The target was transcription initiation factor TFIID subunit 14 from Saccharomyces cerevisiae.

Target sequence (residues named without a prefix): SVKGSVDLEKLAFGLTKLNEDDLVGVVQMVTDNKTPEMNVTNNVEEGEFIIDLYSLPEGLLKSLWDYVKKNT

Starting antibody Fv (heavy chain H: and light chain L:, each numbered sequentially): VH: QVQLVQSGAEVKKPGASVKVSCKASGYTFTDFAISWVRQAPGQGIEWMGWILPYNGKTNYAQKVQGRVTMTTDRSTSTAYMDLRSLRSDDTAVYYCARFPSPTDPYKFVHSKRAVWGQGTTVTVSS VL: DVVMTQSPLSLPVTLGQPASISCRSSQSLDDSDGGPYLNWFQQRPGQSPRRLIYKISNRSSGVPDRFSGSGSGTDFTLKISRVEAEDVGFYYCMQATLLPYTFGGGTKVEIK

The predicted pose of the binder on its target:
């Protein structure tokens, strides 16, 4: 499915391709832009990071997609 | 703390059934697939199948297809594996395990931990 | 089904020396949807398996940096840079790219 100009399935797949160092950038980007309606889990103690992509604002989705394209 | 806690050991006769439970805690149950694997004494690990708690979809290994049913109860965050028509070669330690699910196209799941239950010994003997 | 073949089946090692375990898949894991989910598991005697490496080269939480994974296509390797006594046990590769998920036959690591 698409939200805004971003294909969520391609974004999810692209995120799985990032190495650990680049994934830190994703965590920072999501954390810095957190809003109440976003469904994000960042459980540092358990080493878990979960994003419901459909819950993210379109601007953040575009930024994440640009980041994935740049780093894959 | 993320945990998977399994039901206790079972002793069964050939032809019987066994149902092993796996109670999850410390995370959102519907975010991850639950896989079932087993390990016969002195043998390697064998994957049996998985279930997606959010929609109940399953995929079973060919070797156990037709004899296994995997289910979940979201209200108790518990997964179940029911193995029927038991044979002596079903004697094994059965584990549930939580893996990130590649089948949720709208979620990105990253985990540095695989979480395994403690194992349930099932002995099938006459 | 994707067949995962490990070698060697038994790996006696001297403490402090490196060890290397090979895993080969019967078909390429590079060209599959969902990415290259190639995992390595350790099972110490009498314990549940634990994941050491996921997605070929990423260490799971709490796994020492002496463990490393590499590979692509059909050829994957787990390395232990300096074997310690606690590393005794069985090691399994597992592909989670194509259903059904399949495990290698295991490699027994022991101190000689």
């Amino acid at each position: 499915s698409v939200k805004g100009s971003v294909d969520l399935e391609k974004l999810a797949f692209g995120l799985t391709k990032l190495n650990e160092d680049d994934l830190v950038g994703v965590v920072q980007m999501v954390t810095d832009n957190k809003t109440p309606e976003m469904n994000v889990t960042n459980n540092v103690e358990e080493g878990e990071f979960i994003i419901d992509l459909y819950s993210l604002p379109e601007g953040l989705l575009k930024s994440l997609w640009d980041y994935v394209k740049k780093n894959t | 703390q993320v945990q998977l806690v399994q039901s206790g050991a079972e002793v069964k006769k050939p032809g019987a059934s066994v149902k092993v439970s796996c109670k999850a805690s410390g995370y959102t149950f519907t975010d991850f697939a639950i896989s079932w694997v087993r390990q016969a004494p002195g043998q390697g690990i064998e994957w049996m199948g998985w279930i997606l708690p959010y929609n109940g979809k399953t995929n079973y290994a060919q070797k156990v297809q037709g004899r296994v049913t995997m289910t979940t109860d979201r209200s108790t965050s518990t997964a179940y594996m029911d193995l029927r028509s038991l044979r002596s070669d079903d004697t094994a330690v059965y584990y549930c395990a939580r893996f990130p699910s590649p089948t949720d196209p709208y979620k990105f799941v990253h985990s540095k931990r695989a979480v395994w239950g403690q194992g349930t010994t099932v002995t099938v003997s006459s | 089904d994707v067949v995962m073949t490990q070698s060697p089946l038994s790996l006696p090692v001297t403490l402090g020396q490196p060890a290397s375990i090979s895993c080969r898949s019967s078909q390429s894991l590079d060209d599959s949807d969902g990415g290259p989910y190639l995992n390595w598991f350790q099972q110490r005697p009498g314990q549940s398996p634990r994941r050491l490496i996921y997605k070929i080269s990423n260490r799971s939480s709490g796994v020492p940096d002496r463990f490393s994974g590499s590979g692509s296509g059909t050829d994957f390797t787990l390395k232990i840079s300096r074997v310690e006594a606690e590393d005794v046990g069985f090691y399994y590769c597992m592909q989670a790219t194509l259903l059904p998920y399949t495990f290698g036959g295991g490699t027994k690591v022991e101190i000689k």

All structures and binding effects described here came from computational prediction, not from experiments.

## Mutant 1

H:Y106->F + H:H110->M, both in CDR-H3, ranked far lower than the starting design. H:Y106 had rested against target S1 and L8, while H:H110 had hydrogen-bonded to E20 and touched L23. The mutant could not be placed reliably on the target, so the loss of histidine's polar contact was only a possible explanation.

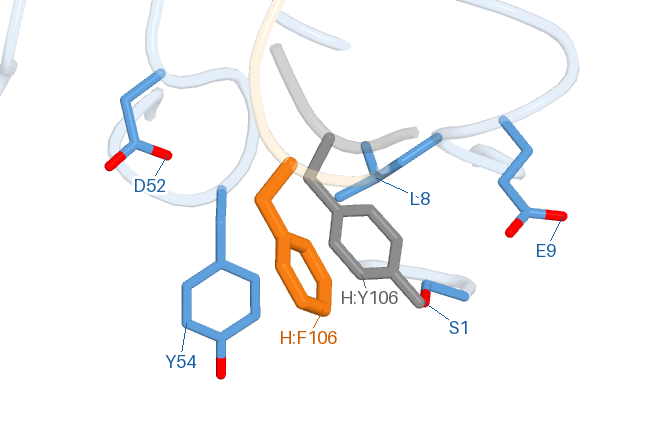
H:Y106->F, with the old side chain in gray, the new one in orange and target S1, L8, E9, D52 and Y54 in blue. Each close-up shows one of several predicted models, with close polar atoms joined by dashes; the description keeps to bonds found in a majority of the models.

## Mutant 2

H:Y106->D + L:G35->P, in CDR-H3 and CDR-L1, raised predicted affinity greatly and became the current lead. Aspartate kept the L8 contact and the backbone bond to L53, and added hydrogen bonds to the side chain and backbone of S1. Proline lay against target F13, which glycine had only grazed. Either the new polar bonds or the added nonpolar contact could have driven the gain.

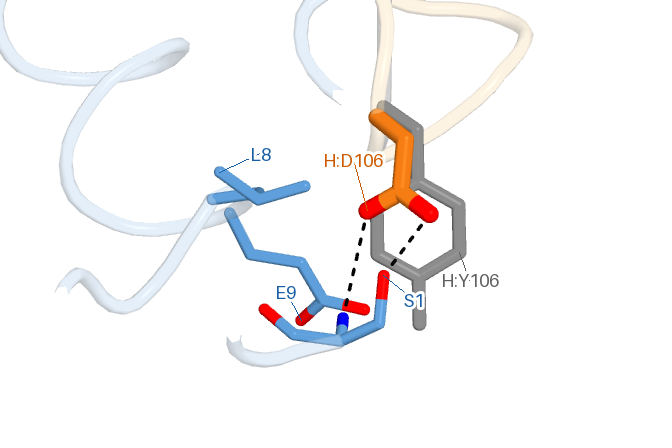
H:Y106->D beside target S1, L8 and E9.

## Mutant 3

The CDR-L1 swap L:L38->F was predicted to stabilize the complex and was carried forward. Neither leucine nor phenylalanine made lasting contact with the target, although H:R113 regained its packing against E46. The larger ring may have acted indirectly, by supporting the binding loops.

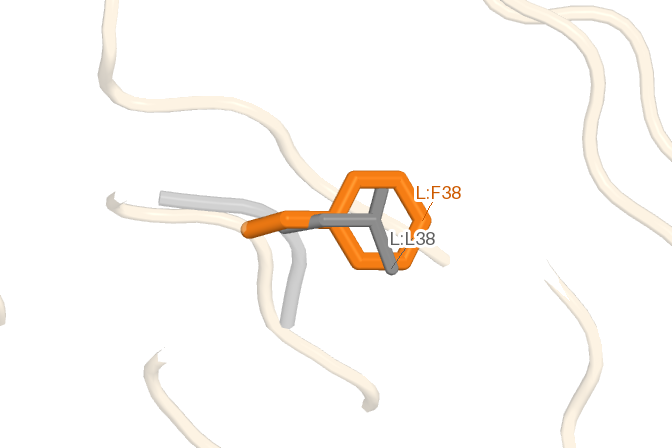
L:L38->F, with no target residue near enough to be drawn.

## Mutant 4

With L:G34->E in CDR-L1, predicted affinity was lower than for the current lead. Both residues merely brushed target F13. Nearby, L:P35 gained contact with F13 while L:P36 lost T16, suggesting that replacing the flexible glycine shifted the loop without giving glutamate a partner.

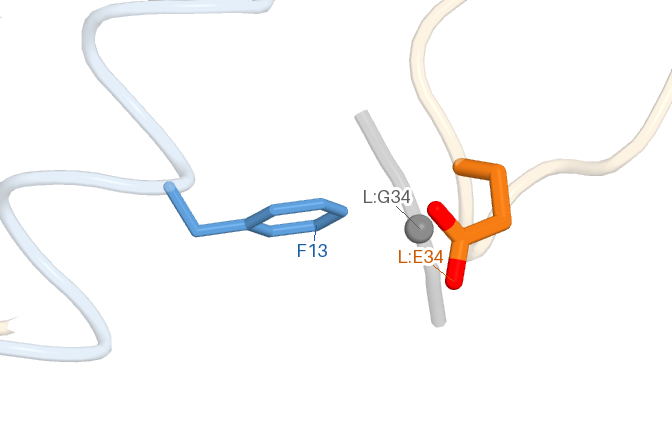
L:G34->E near target F13.

## Mutant 5

H:D106->F + H:S111->G, both in CDR-H3, were predicted to destabilize the complex severely. Phenylalanine touched target S1, L8, E9 and Y54 but could not reproduce aspartate's hydrogen bonds to S1. Glycine, like serine, hardly reached G47 and E48. Other residues of the loop lost contact with E9, F49 and E46, so the ring's wider reach did not mean a better overall fit.

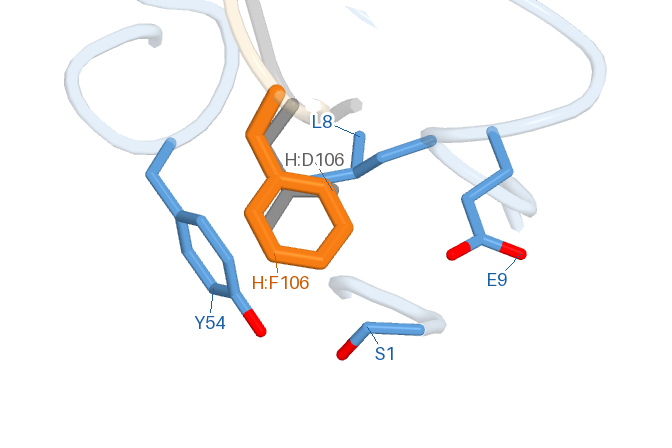
H:D106->F among target S1, L8, E9 and Y54.

## Mutant 6

H:R98->A + H:D106->T + L:G34->R, spanning CDR-H3 and CDR-L1, ranked far below the current lead. Alanine removed a salt bridge to target E48, and threonine lost the S1 hydrogen bonds, while the new arginine only skimmed F13. H:R113 picked up a bridge to E48, but L:Y54 lost its bond to E20 and L:N58 its packing there. No single swap could be blamed.

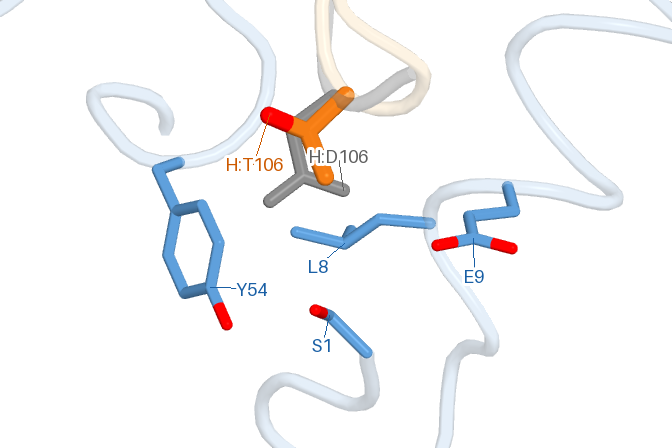
H:D106->T with target S1, L8, E9 and Y54.

## Mutant 7

For H:Y27->E + H:D106->T + H:S111->D, in CDR-H1 and CDR-H3, predicted affinity was much lower. Threonine again gave up the bonds to target S1, and H:E27 found no partner. H:D111 put a negative charge close to E48, where repulsion was likely. A new contact between H:T28 and I50 did not compensate.

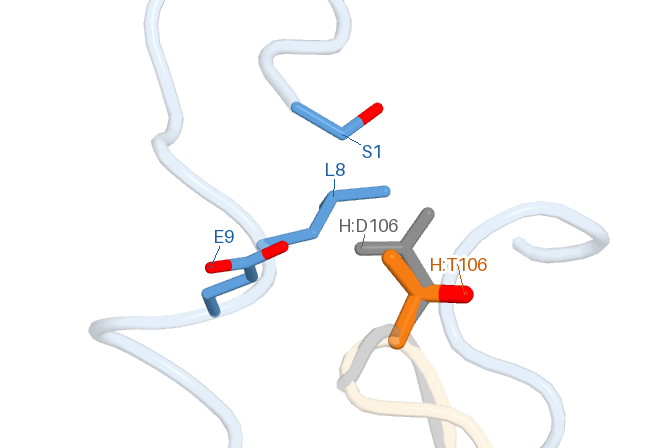
H:D106->T next to target S1, L8 and E9.

## Mutant 8

H:F108->Y + L:D33->S + L:Y37->G, in CDR-H3 and CDR-L1, ranked lower. H:Y108 retained phenylalanine's contacts with target L15, T16, L23, F49 and I51. Position L:33 stayed marginal to F13, and L:G37 lost a faint touch on T16. These contacts explained little, though placing a hydroxyl in a largely nonpolar pocket may have carried a cost.

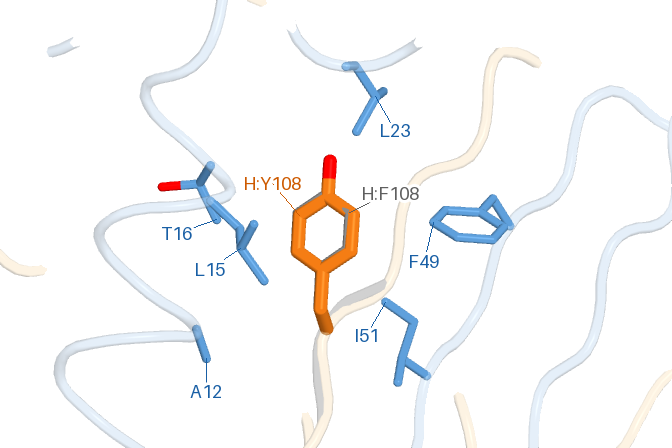
H:F108->Y amid target A12, L15, T16, L23, F49 and I51.

## Mutant 9

H:P105->L in CDR-H3 ranked higher and became the current lead. Proline had touched target E9, whereas leucine had no persistent contact. H:T103 now reached A12 and F13, but H:K107 left D52 and H:D106 approached the like-charged E9. Any benefit probably came from reshaping the loop once proline's backbone restraint was lifted.

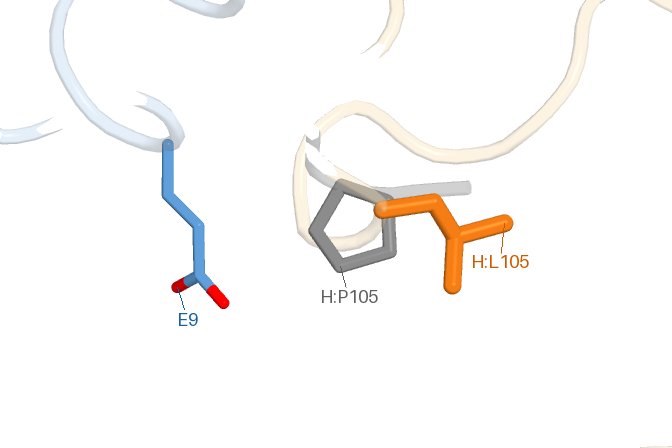
H:P105->L near target E9.

## Mutant 10

H:S101->G + H:L105->P + L:D30->V, in CDR-H3 and CDR-L1, were predicted to stabilize the complex further, and all were carried forward. The restored proline met target E9 again and H:K107 settled against I51 and D52, while H:T103 left A12 and F13.

Neither H:G101 nor L:V30 held onto the target, and the old L:D30 had only grazed K17. Yet these swaps were all that separated this design from mutant 3, so one or both presumably helped indirectly.

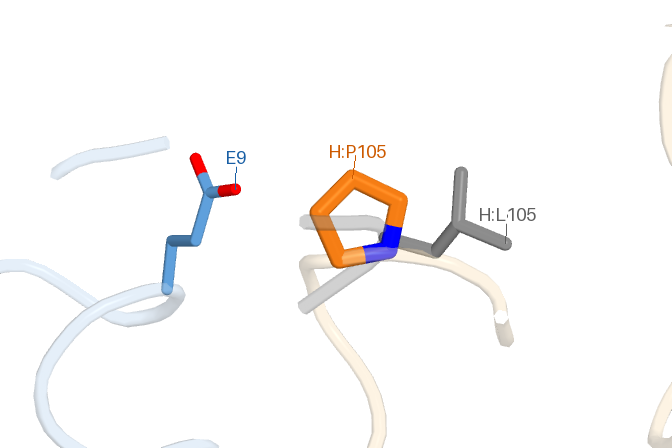
H:L105->P beside target E9.

## Mutant 11

H:R98->T + H:D106->Y + L:Y37->V, in CDR-H3 and CDR-L1, lowered predicted affinity sharply. Threonine could not maintain the salt bridge to target E48, and valine lost the contact with T16. H:Y106 spread across S1, L8, E9 and Y54 and hydrogen-bonded to E9, but gave up the S1 bonds. The combined losses apparently outweighed its new contacts.

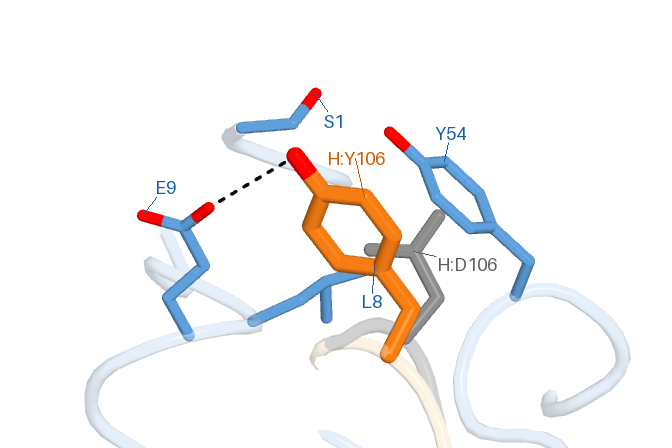
H:D106->Y among target S1, L8, E9 and Y54.

## Mutant 12

On its own, the CDR-H3 swap H:F108->I ranked far lower. Phenylalanine had spanned target L15, L23, F49 and I51, linking helices and strand. Isoleucine kept the backbone bond to I51, but its side chain sat against A12, L15 and L53. Hydrophobicity alone seemed insufficient here, probably because the shorter, branched side chain could not fill the ring's space.

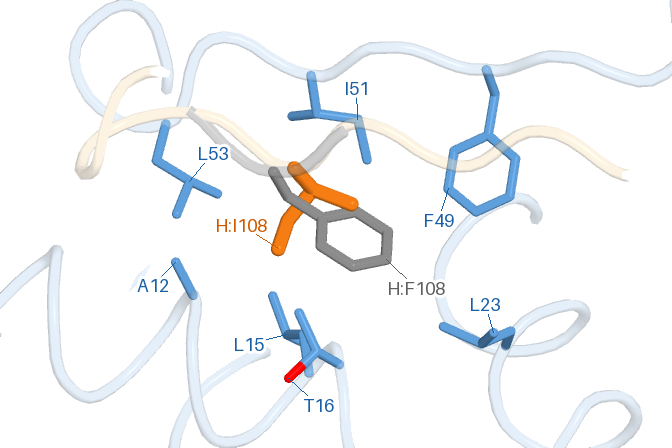
H:F108->I amid target A12, L15, L23, F49, I51 and L53.

## Mutant 13

H:K107->Y, also in CDR-H3, was predicted to destabilize the complex greatly. Lysine had lain against target I51 and D52; tyrosine touched I50 and D52 and hydrogen-bonded to the latter. However, a positive charge beside D52 was gone, along with the bond from H:H110 to E20 and some packing on E20 and E46. The new bond seemed a poor trade.

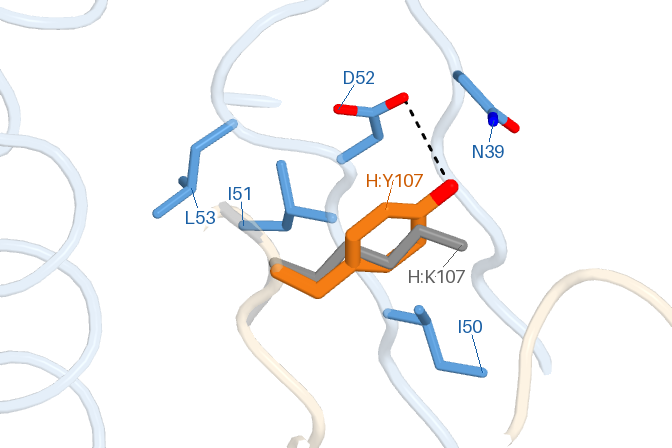
H:K107->Y with target N39, I50, I51, D52 and L53.

## Mutant 14

With H:F108->R in CDR-H3, predicted affinity fell steeply. No reliable bound arrangement emerged, so arginine's contacts were unknown. The pocket lined by target L15, L23, F49 and I51 was nonpolar, and burying a charge there would probably have been costly.

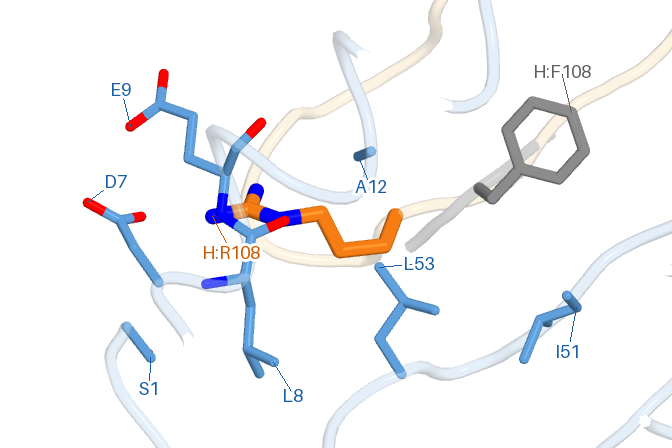
H:F108->R laid onto the earlier design's pose, near target S1, D7, L8, E9, A12, I51 and L53.

## Mutant 15

H:F32->Y + H:R98->K + L:P35->L, in CDR-H1, CDR-H3 and CDR-L1, ranked below the current lead. Tyrosine preserved the packing on target E48 and I50 and added a hydrogen bond to E48, while leucine still touched F13. Lysine kept arginine's charge but not its E48 salt bridge, hinting that reach and geometry mattered. Packing on E46 and E20 also diminished.

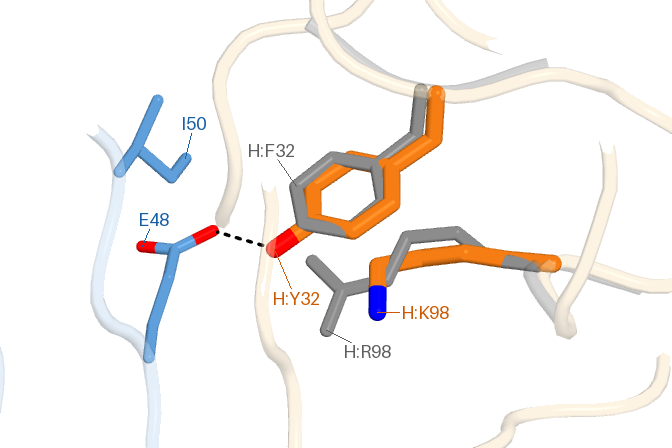
H:F32->Y + H:R98->K beside target E48 and I50.

## Mutant 16

H:Y27->M + H:F108->I + L:P36->G, in the same three loops, gave a far lower predicted affinity. Isoleucine again missed target L23 and F49, glycine lost proline's contacts with T16 and K17, and methionine engaged nothing. H:K112 gained a salt bridge to E20 without rescuing the design. Judging from mutant 12, the isoleucine could have explained much of the drop.

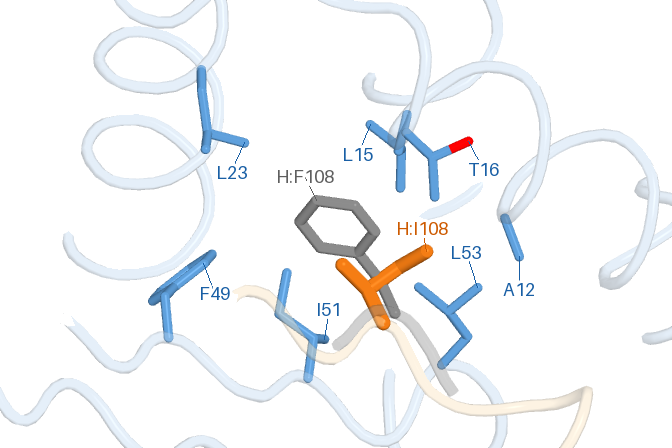
H:F108->I surrounded by target A12, L15, T16, L23, F49, I51 and L53.

## Mutant 17

H:D106->Y + L:Y37->F + L:Y54->H, in CDR-H3, CDR-L1 and the light framework, were predicted to destabilize the complex. H:Y106 touched target S1 and L8 without the S1 hydrogen bonds, and L:F37 lost T16. L:H54 still bonded to E20 but no longer packed against it. The bonds from H:H110 to E20 and from L:K55 to L18 also disappeared, leaving several possible causes.

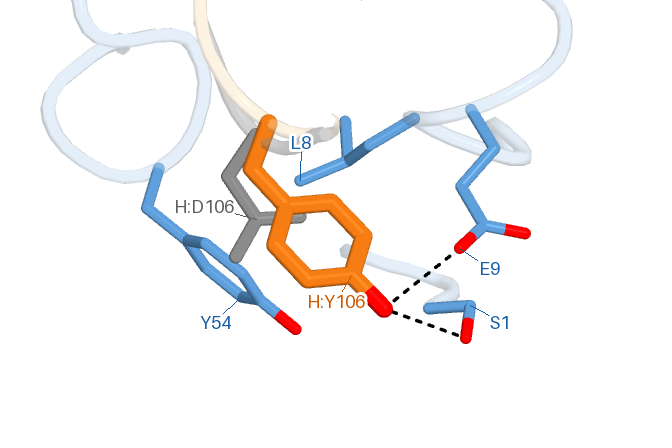
H:D106->Y next to target S1, L8, E9 and Y54.

## Mutant 18

The CDR-L2 swap L:K55->W ranked far lower. Lysine had donated hydrogen bonds to the backbone of target T16 and L18, at the end of a helix, whereas tryptophan only leaned on T16. Neighboring contacts with K17 and E20 were lost too. A slender, positively charged donor appeared to suit this site better than a bulky ring.

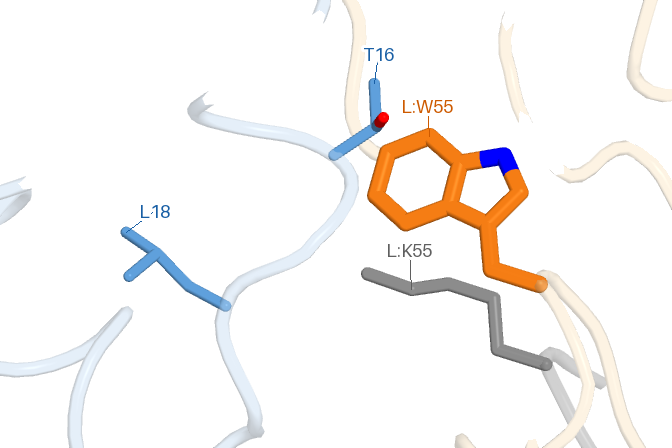
L:K55->W beside target T16 and L18.

## What the target favored

Mutant 10 was the best design overall and ranked far higher than the start. It carried H:S101->G + H:Y106->D + L:D30->V + L:G35->P + L:L38->F.

Final sequence: VH: QVQLVQSGAEVKKPGASVKVSCKASGYTFTDFAISWVRQAPGQGIEWMGWILPYNGKTNYAQKVQGRVTMTTDRSTSTAYMDLRSLRSDDTAVYYCARFPGPTDPDKFVHSKRAVWGQGTTVTVSS VL: DVVMTQSPLSLPVTLGQPASISCRSSQSLVDSDGPPYFNWFQQRPGQSPRRLIYKISNRSSGVPDRFSGSGSGTDFTLKISRVEAEDVGFYYCMQATLLPYTFGGGTKVEIK

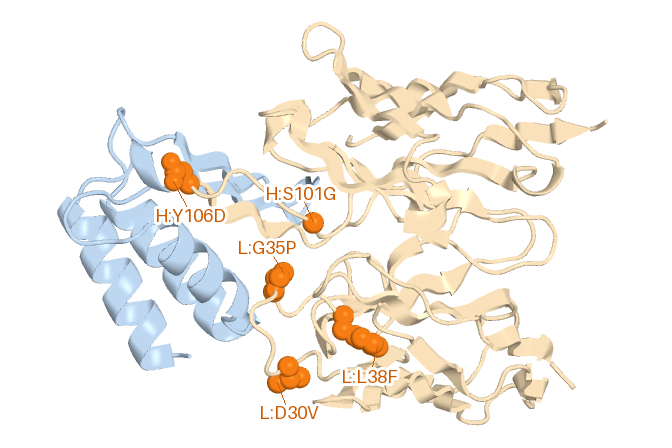
The final complex, with the target in pale blue, the binder in pale orange and side chains that differ from the start as orange spheres.

In the confidently predicted final interface, CDR-H3 ran along a target strand, with backbone bonds from H:D106, H:F108, H:H110 and H:K112 to L53, I51, F49 and G47, respectively. Single swaps gave the clearest guidance. The predictions favored phenylalanine at H:108 for the nonpolar pocket, lysine at H:107 beside D52, lysine at L:55 for the backbone of T16 and L18, and phenylalanine at L:38, away from direct contact.

Less certainly, because the swaps came in groups, they favored aspartate at H:106 for S1, arginine at H:98 for E48, and histidine at H:110 with tyrosine at L:54 for E20. The rings of L:P35, L:P36 and L:Y37 covered the helix face bearing F13, T16 and K17.

The predictions argued against isoleucine or arginine at H:108, aromatic replacements for those two lysines, glutamate at L:34 and, tentatively, an acid next to E48. They generally favored preserving the existing polar network over adding a local contact at its expense.